# Nanobody mutations against a YdhG-like domain-containing protein

Target, a YdhG-like domain-containing protein: MAKKDKVNAGFTDEEKLAMAERAKELASIRKKVSKPNLEDSEKEVLLKFSEMGEPDRTIATNLHALIKEIDARLTPRTWYGMPAYEKNGSVLLFFQERRKFKTRYATVGFSGKANLDNGTIWPNAFAVVEWNYEVCKRLKELITIAIS

Starting nanobody, numbered sequentially along the chain: QVQLVETGGGLVQPGGSLRLSCTASGFAFKYQFLNWVRQAPGKGLEWLSGINGILDIKYYADSVKGRFTISRDNAKNTLYLQMNSLQPDDTAVYFCAKAPFYTPDLSKVLANLDYWGQGTQVTVSS

Backbone model:
């Protein structure tokens, strides 16, 4: 374990942890689970929620509930140690808690698979300080567009 | 469409027990912030209990803590309120209600309930 971390010299501790989490995720995928279980991938995400500090646990759990209301086909799983939501096997959006990279806000980020194109420049990542009605309304609109 | 239907109210003697049920449809039941609220005769609304569906965390108003227990059965889309040690001042119409999301400030839950059941009458009388 410690020797593998030295291979990542030049990265922050947060980045090293994220890379280690991704390696575990990829190893699990390579075990050839013949019937992927949506309940199991969701349980991994719920475990990440329980490990989060506030206010990010509240933001993340409300985001999860909102996504399930918008489109239950979006599949939760962990991605670089973060909650992520897939459409058609590709990550569409993810949630980055503030302690992961020592920011003053959580981030809801959208991948290039999200249908958010608007002209020649558009936002694809959003800082979220706390969950409230305005955040819920805005994210509902964004996610509805993104999955279209 | 969101529907919430309460059952299980009735007449009970002081010290008695009742279990209220709330059958729900039209939303992803297991993920939601679901609540019990009551309105005693001539009084305003009183939040009693809620459950954060994602984390299965249960909350209680001080007035009912230790006597009332919130629970649910996700397979039946049913929320429950077990009420023990009932007293005459528990006489009220009891509502189940859904919030659009969980709020960490529980004092504001009543202002953020978007769907309500019809209510069920509980009468505690000697």
């Amino acid at each position: 374990m410690a020797k593998k971390d030295k291979v990542n010299a030049g990265f922050t501790d947060e980045e090293k942890l994220a890379m280690a989490e991704r390696a575990k995720e990829l190893a699990s995928i390579r075990k050839k689970v013949s019937k992927p279980n949506l309940e199991d991938s969701e349980k991994e995400v719920l475990l990440k929620f329980s490990e989060m500090g506030e206010p990010d646990r509240t933001i993340a759990t409300n985001l999860h509930a909102l996504i399930k209301e918008i489109d239950a086909r979006l599949t939760p799983r962990t991605w670089y140690g973060m909650p992520a939501y897939e459409k058609n096997g590709s990550v569409l959006l993810f949630f980055q808690e503030r302690r992961k990279f020592k920011t003053r806000y959580a981030t809801v980020g959208f991948s290039g698979k999200a249908n958010l194109d608007n002209g020649t420049i558009w936002p694809n990542a959003f800082a979220v300080v706390e969950w409230n009605y305005e955040v819920c309304k805005r994210l509902k609109e964004l996610i509805t567009i993104a999955i279209s | 469409q969101v529907q919430l239907v309460e059952t299980g109210g009735g007449l009970v003697q002081p010290g008695g027990s009742l279990r209220l049920s709330c059958t729900a449809s039209g939303f992803a039941f297991k993920y939601q912030f679901l609540n019990w609220v009551r309105q005693a005769p001539g009084k305003g609304l009183e939040w009693l209990s809620g459950i954060n569906g994602i984390l299965d965390i249960k909350y209680y108003a001080d007035s009912v803590k230790g006597r009332f227990t919130i629970s649910r059965d996700n397979a039946k889309n049913t929320l429950y309120l077990q009420m023990n040690s009932l007293q005459p001042d528990d006489t009220a119409v009891y509502f189940c209600a859904k919030a659009p999301f969980y709020t960490p400030d529980l004092s504001k839950v009543l202002a953020n309930l978007d769907y309500w059941g019809q209510g069920t009458q509980v009468t505690v009388s000697s």

All structures and binding outcomes here are computed, not measured.

## Trial 1: Phe101Leu and Tyr102Asp

With Phe101Leu and Tyr102Asp in CDR3, the nanobody comes out behind the starting design in the prediction. Phe101 originally rests against target Asn62, Trp131, Asn132, Tyr133 and Cys136, while Tyr102 meets target Thr58 and makes a backbone hydrogen bond to Asn62. The mutant cannot be placed reliably, and losing either ring could be responsible.

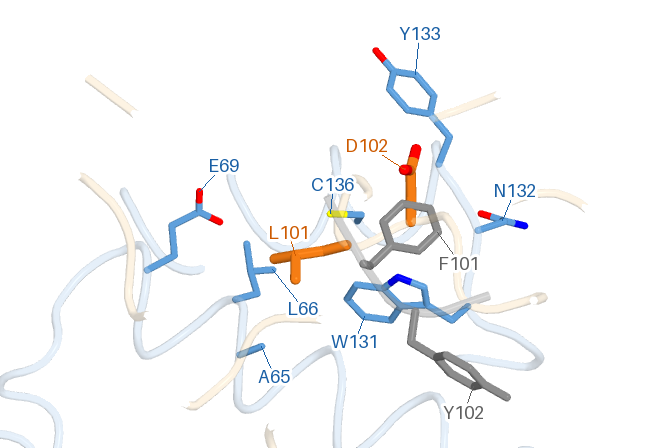
Phe101Leu and Tyr102Asp near target Trp131, Asn132 and Tyr133, with old side chains gray, new ones orange and target residues blue. Only one of the repeated predictions is pictured each time, with dashes for its possible hydrogen bonds; some don't hold up in repeat predictions, and the text doesn't count them.

## Trial 2: Phe101Val

Phe101Val alone also comes out behind. Valine keeps the position hydrophobic, but the model finds no dependable pose. Its short side chain probably cannot span the target surface from Asn62 to Tyr133 as the ring does.

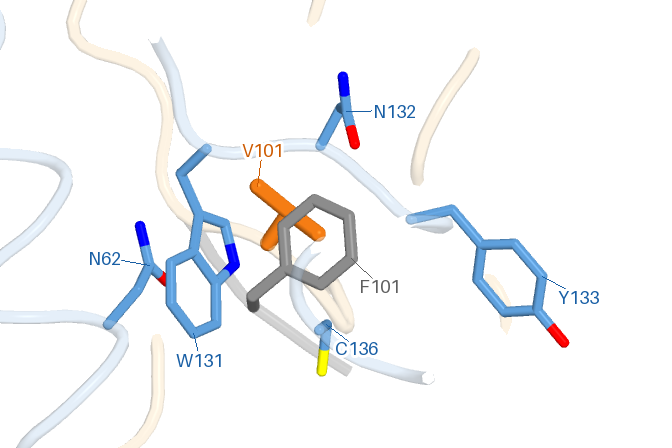
Phe101Val with target Asn62, Trp131 and Tyr133.

## Trial 3: Phe101Gly

The prediction puts Phe101Gly behind, again with an uncertain pose. Glycine removes the side chain and adds flexibility. Together with the valine result, this suggests that the patch around target Trp131 needs a large side chain.

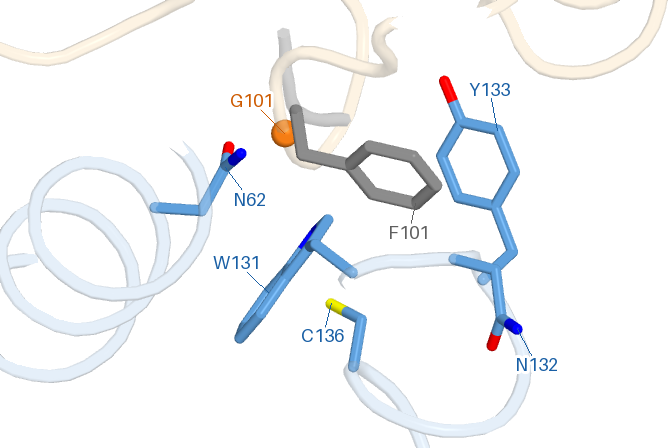
Phe101Gly beside target Trp131, Tyr133 and Cys136.

## Trial 4: Ile54Ser and Tyr102Thr

Ile54Ser with Tyr102Thr comes out behind. In the starting design, CDR2 residue Ile54 sits against target Phe49, Thr61, His64 and Ala65. Serine offers less nonpolar surface there, and threonine removes the ring beside target Thr58. Either could explain why no clear pose emerges.

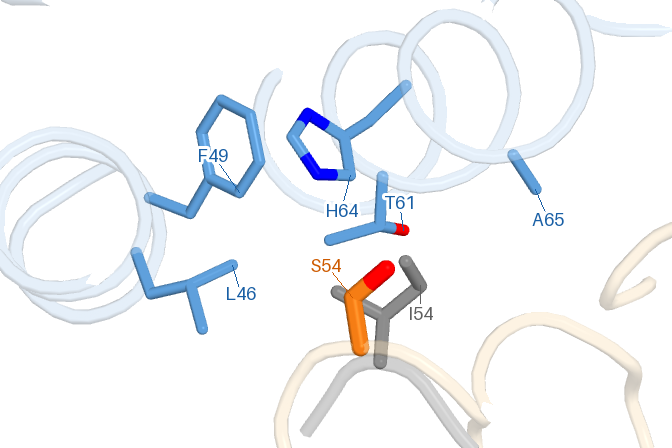
Ile54Ser among target Phe49, Thr61, His64 and Ala65.

## Trial 5: Ala28Lys and Gln32Tyr

Pairing Ala28Lys and Gln32Tyr in CDR1 leaves the design behind in the prediction. Both original residues hydrogen-bond to target Glu69, Ala28 through its backbone. Lysine could in principle complement that acid, but the modelled complex is too uncertain to support a salt bridge.

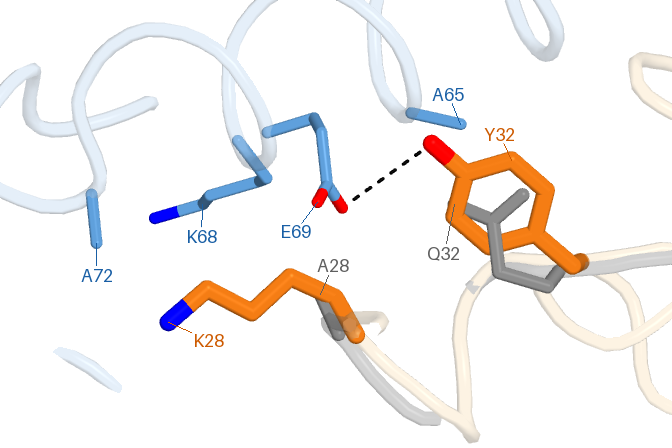
Ala28Lys and Gln32Tyr near target Ala65, Lys68 and Glu69.

## Trial 6: Gln32Tyr

On its own, Gln32Tyr still comes out behind, so it suffices to unsettle the predicted pose. Tyrosine can donate a hydrogen bond, but its rigid ring may not fit where the glutamine reaches target Glu69.

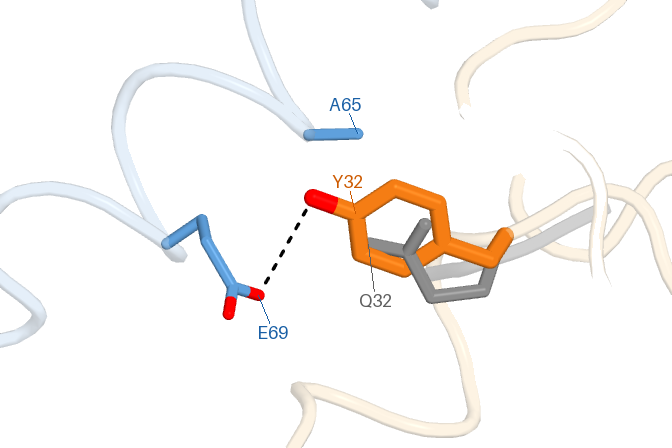
Gln32Tyr with target Ala65 and Glu69.

## Trial 7: Phe27His

Phe27His comes out about level and is not kept. This CDR1 position lies at the rim: phenylalanine grazes target Glu69, and histidine only brushes Lys68 and Ala72. Binder Phe33 gains contact with target Ala65, while both hydrogen bonds to target Glu69 disappear, as does binder Tyr102's contact with target Thr58. The contacts do not explain why these losses cost so little.

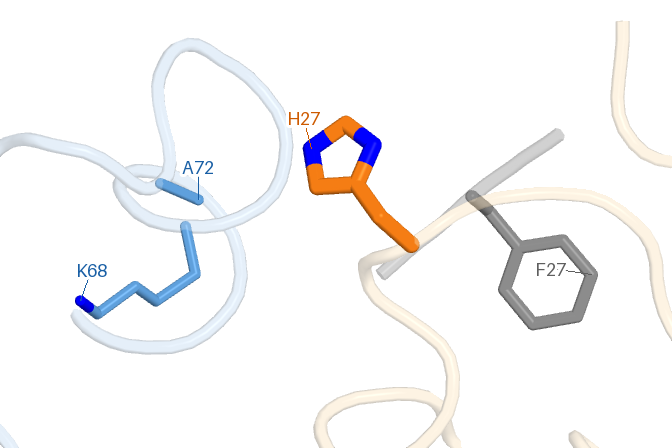
Phe27His near target Lys68 and Ala72, with the old binder laid onto the new pose.

## Trial 8: Ala28Ile

Ala28Ile falls behind in the prediction, with no trustworthy pose. A bulky side chain branching next to the backbone may hinder the close approach that lets Ala28 hydrogen-bond to target Glu69.

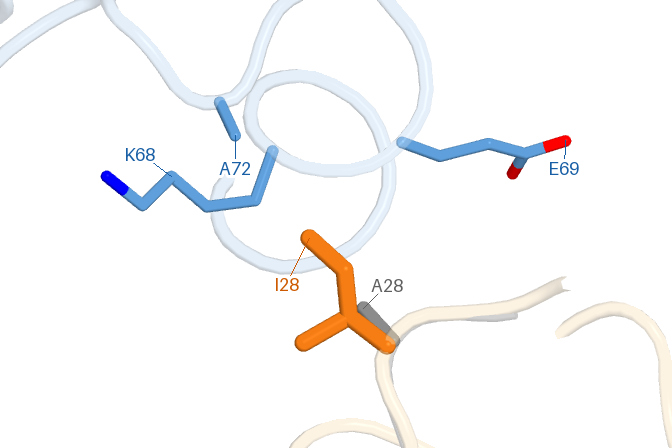
Ala28Ile beside target Lys68, Glu69 and Ala72.

## Trial 9: Ala28Pro

Ala28Pro roughly ties with the starting design, which remains the best design so far. Proline lacks a backbone NH and leans against target Glu69 instead of bonding to it. Binder Gln32 loses its bond to Glu69 too, so the new packing may compensate, or these bonds may matter little.

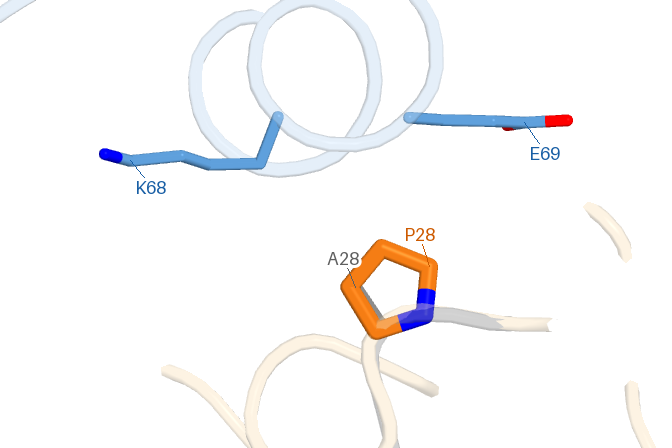
Ala28Pro with target Lys68 and Glu69.

## Trial 10: Tyr31Trp

Tyr31Trp comes out behind. Tyr31, in CDR1, hydrogen-bonds to target Glu42 and nestles among Glu42, His64, Ala65 and Lys68. The model cannot place the mutant with confidence, perhaps because tryptophan is wider and lacks the hydroxyl.

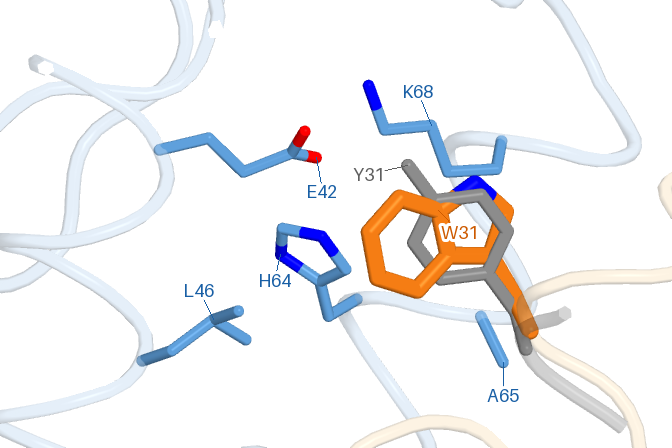
Tyr31Trp among target Glu42, His64, Ala65 and Lys68.

## Trial 11: Pro100Ala and Asn112Leu

Pro100Ala with Asn112Leu comes out far ahead in the prediction and becomes the best design so far. Neither original CDR3 residue touches the target consistently, whereas both replacements press against target Tyr133. Nonpolar packing around that ring plausibly outweighs the contacts given up: binder Phe101 leaves target Asn62 and Cys136, and binder Tyr102 leaves target Thr58. This trial does not separate the two mutations.

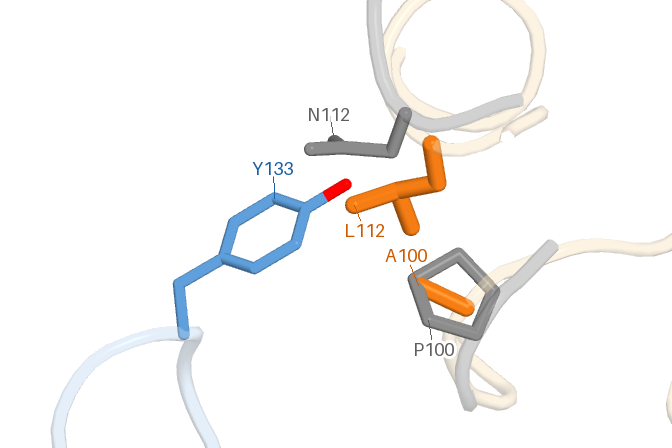
Pro100Ala and Asn112Leu beside target Tyr133.

## Trial 12: Ile54Leu and Leu112Ile

Ile54Leu with Leu112Ile comes out behind the best design so far. Leu54 trades target Ala65 for Leu46, Ile112 still meets target Tyr133, and binder Tyr102 regains target Thr58. Both swaps preserve size and hydrophobicity, so branching probably matters at one or both positions, though the contacts show no obvious defect.

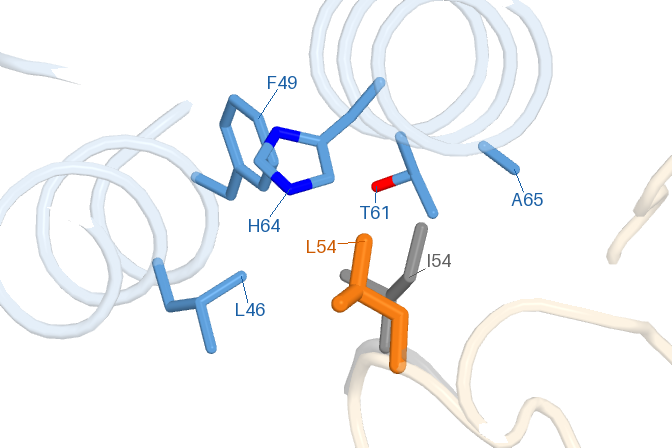
Ile54Leu with target Leu46, Phe49, Thr61, His64 and Ala65.

## Trial 13: Ala28Ser

Ala28Ser leaves the prediction about unchanged and is not carried forward. In the best design so far, Ala28 rests against target Lys68, while serine only skims Lys68 and Glu69. Like proline, it is compact, which may explain why it is tolerated where isoleucine is not.

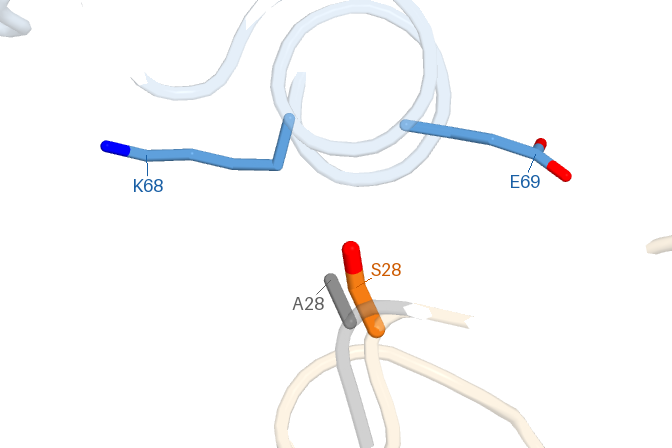
Ala28Ser near target Lys68 and Glu69.

## Trial 14: Ile54Val

Ile54Val comes out ahead and is kept. Valine retains the contacts with target Phe49, Thr61, His64 and Ala65, and neighboring binder Leu55 now reaches Phe49 too. Trimming a carbon while keeping the branch near the backbone may let CDR2 settle more snugly against the target's helices.

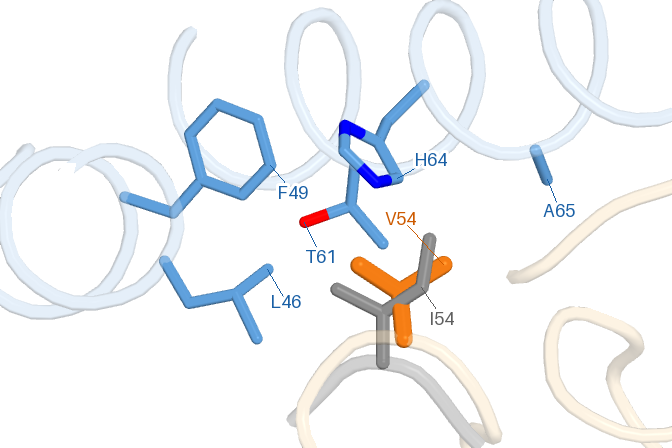
Ile54Val among target Phe49, Thr61, His64 and Ala65.

## Trial 15: Leu106Pro

The prediction puts Leu106Pro ahead, and it joins the best design so far. Neither residue makes lasting contact with the target, so contacts do not explain the gain. Proline restricts the backbone and might steady CDR3 in a useful shape.

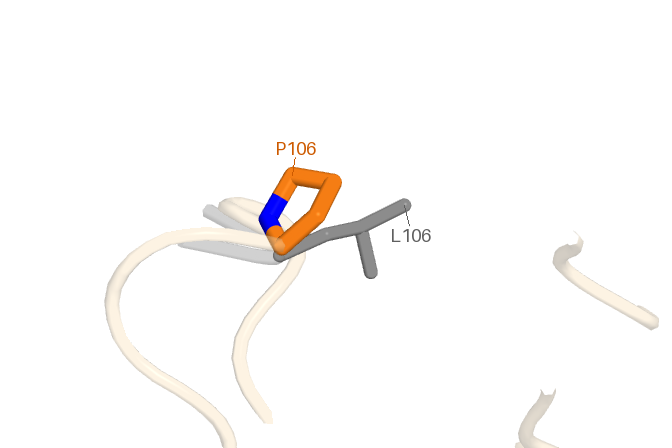
Leu106Pro, with no target residue close enough to be drawn.

## Trial 16: Leu112Asn

The reversion Leu112Asn comes out behind, so leucine stays. Asparagine now hydrogen-bonds to target Tyr133, but this apparently does not replace leucine's nonpolar packing. The trial isolates a benefit from Leu112, while Ala100's own contribution remains unknown.

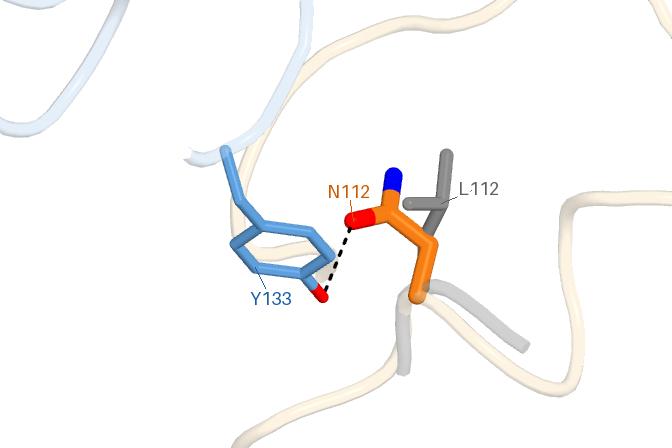
Leu112Asn beside target Tyr133.

## Trial 17: Tyr31Leu

With Tyr31Leu, the design comes out far behind in the prediction. Leucine still touches target Ala65 and Lys68 but loses His64 and Glu42, including the hydrogen bond. Binder Lys30 also loses its salt bridge to target Glu42, and binder Ala28 its backbone bond and packing with target Glu69. Tyrosine therefore seems to position the surrounding stretch of CDR1.

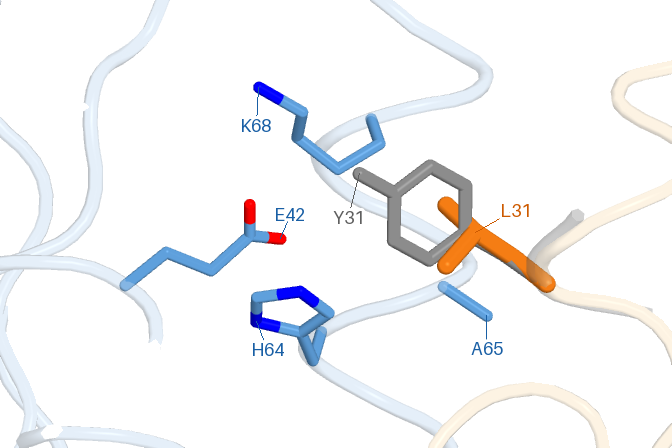
Tyr31Leu with target Glu42, His64, Ala65 and Lys68.

## Final design: Ile54Val, Pro100Ala, Leu106Pro and Asn112Leu

The best design overall carries these four mutations. It comes out far ahead of the start in the prediction, with a confidently modelled interface.

Final nanobody: QVQLVETGGGLVQPGGSLRLSCTASGFAFKYQFLNWVRQAPGKGLEWLSGINGVLDIKYYADSVKGRFTISRDNAKNTLYLQMNSLQPDDTAVYFCAKAAFYTPDPSKVLALLDYWGQGTQVTVSS

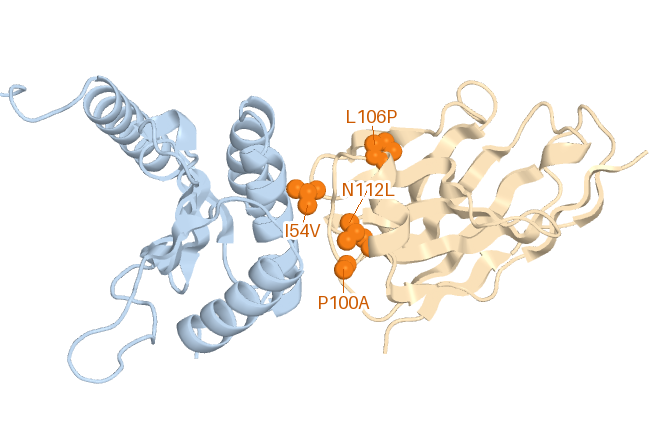
The final complex, with the target pale blue, the binder pale orange and side chains that differ from the start as orange spheres.

## What this target wants from a binder

In CDR1, the predictions favor Tyr31, whose ring lies against a target helix while it hydrogen-bonds to target Glu42, alongside the salt bridge from binder Lys30. They also favor glutamine over tyrosine at binder position 32 and a compact residue at 28, both near target Glu69.

In CDR2, they favor a small, branched hydrophobic residue at 54, with valine ahead of isoleucine and Leu55 sharing target Phe49. In CDR3, they favor nonpolar cover for target Tyr133 from Phe101 and Leu112, accompanied by Ala100, plus Pro106 outside the contact surface. Binder Tyr102 meets target Thr58 and Asn62, but is never tested alone.

The predictions argue against shrinking binder Phe101, replacing Tyr31 with leucine or tryptophan, placing isoleucine at 28, or trading Leu112's packing for an asparagine hydrogen bond.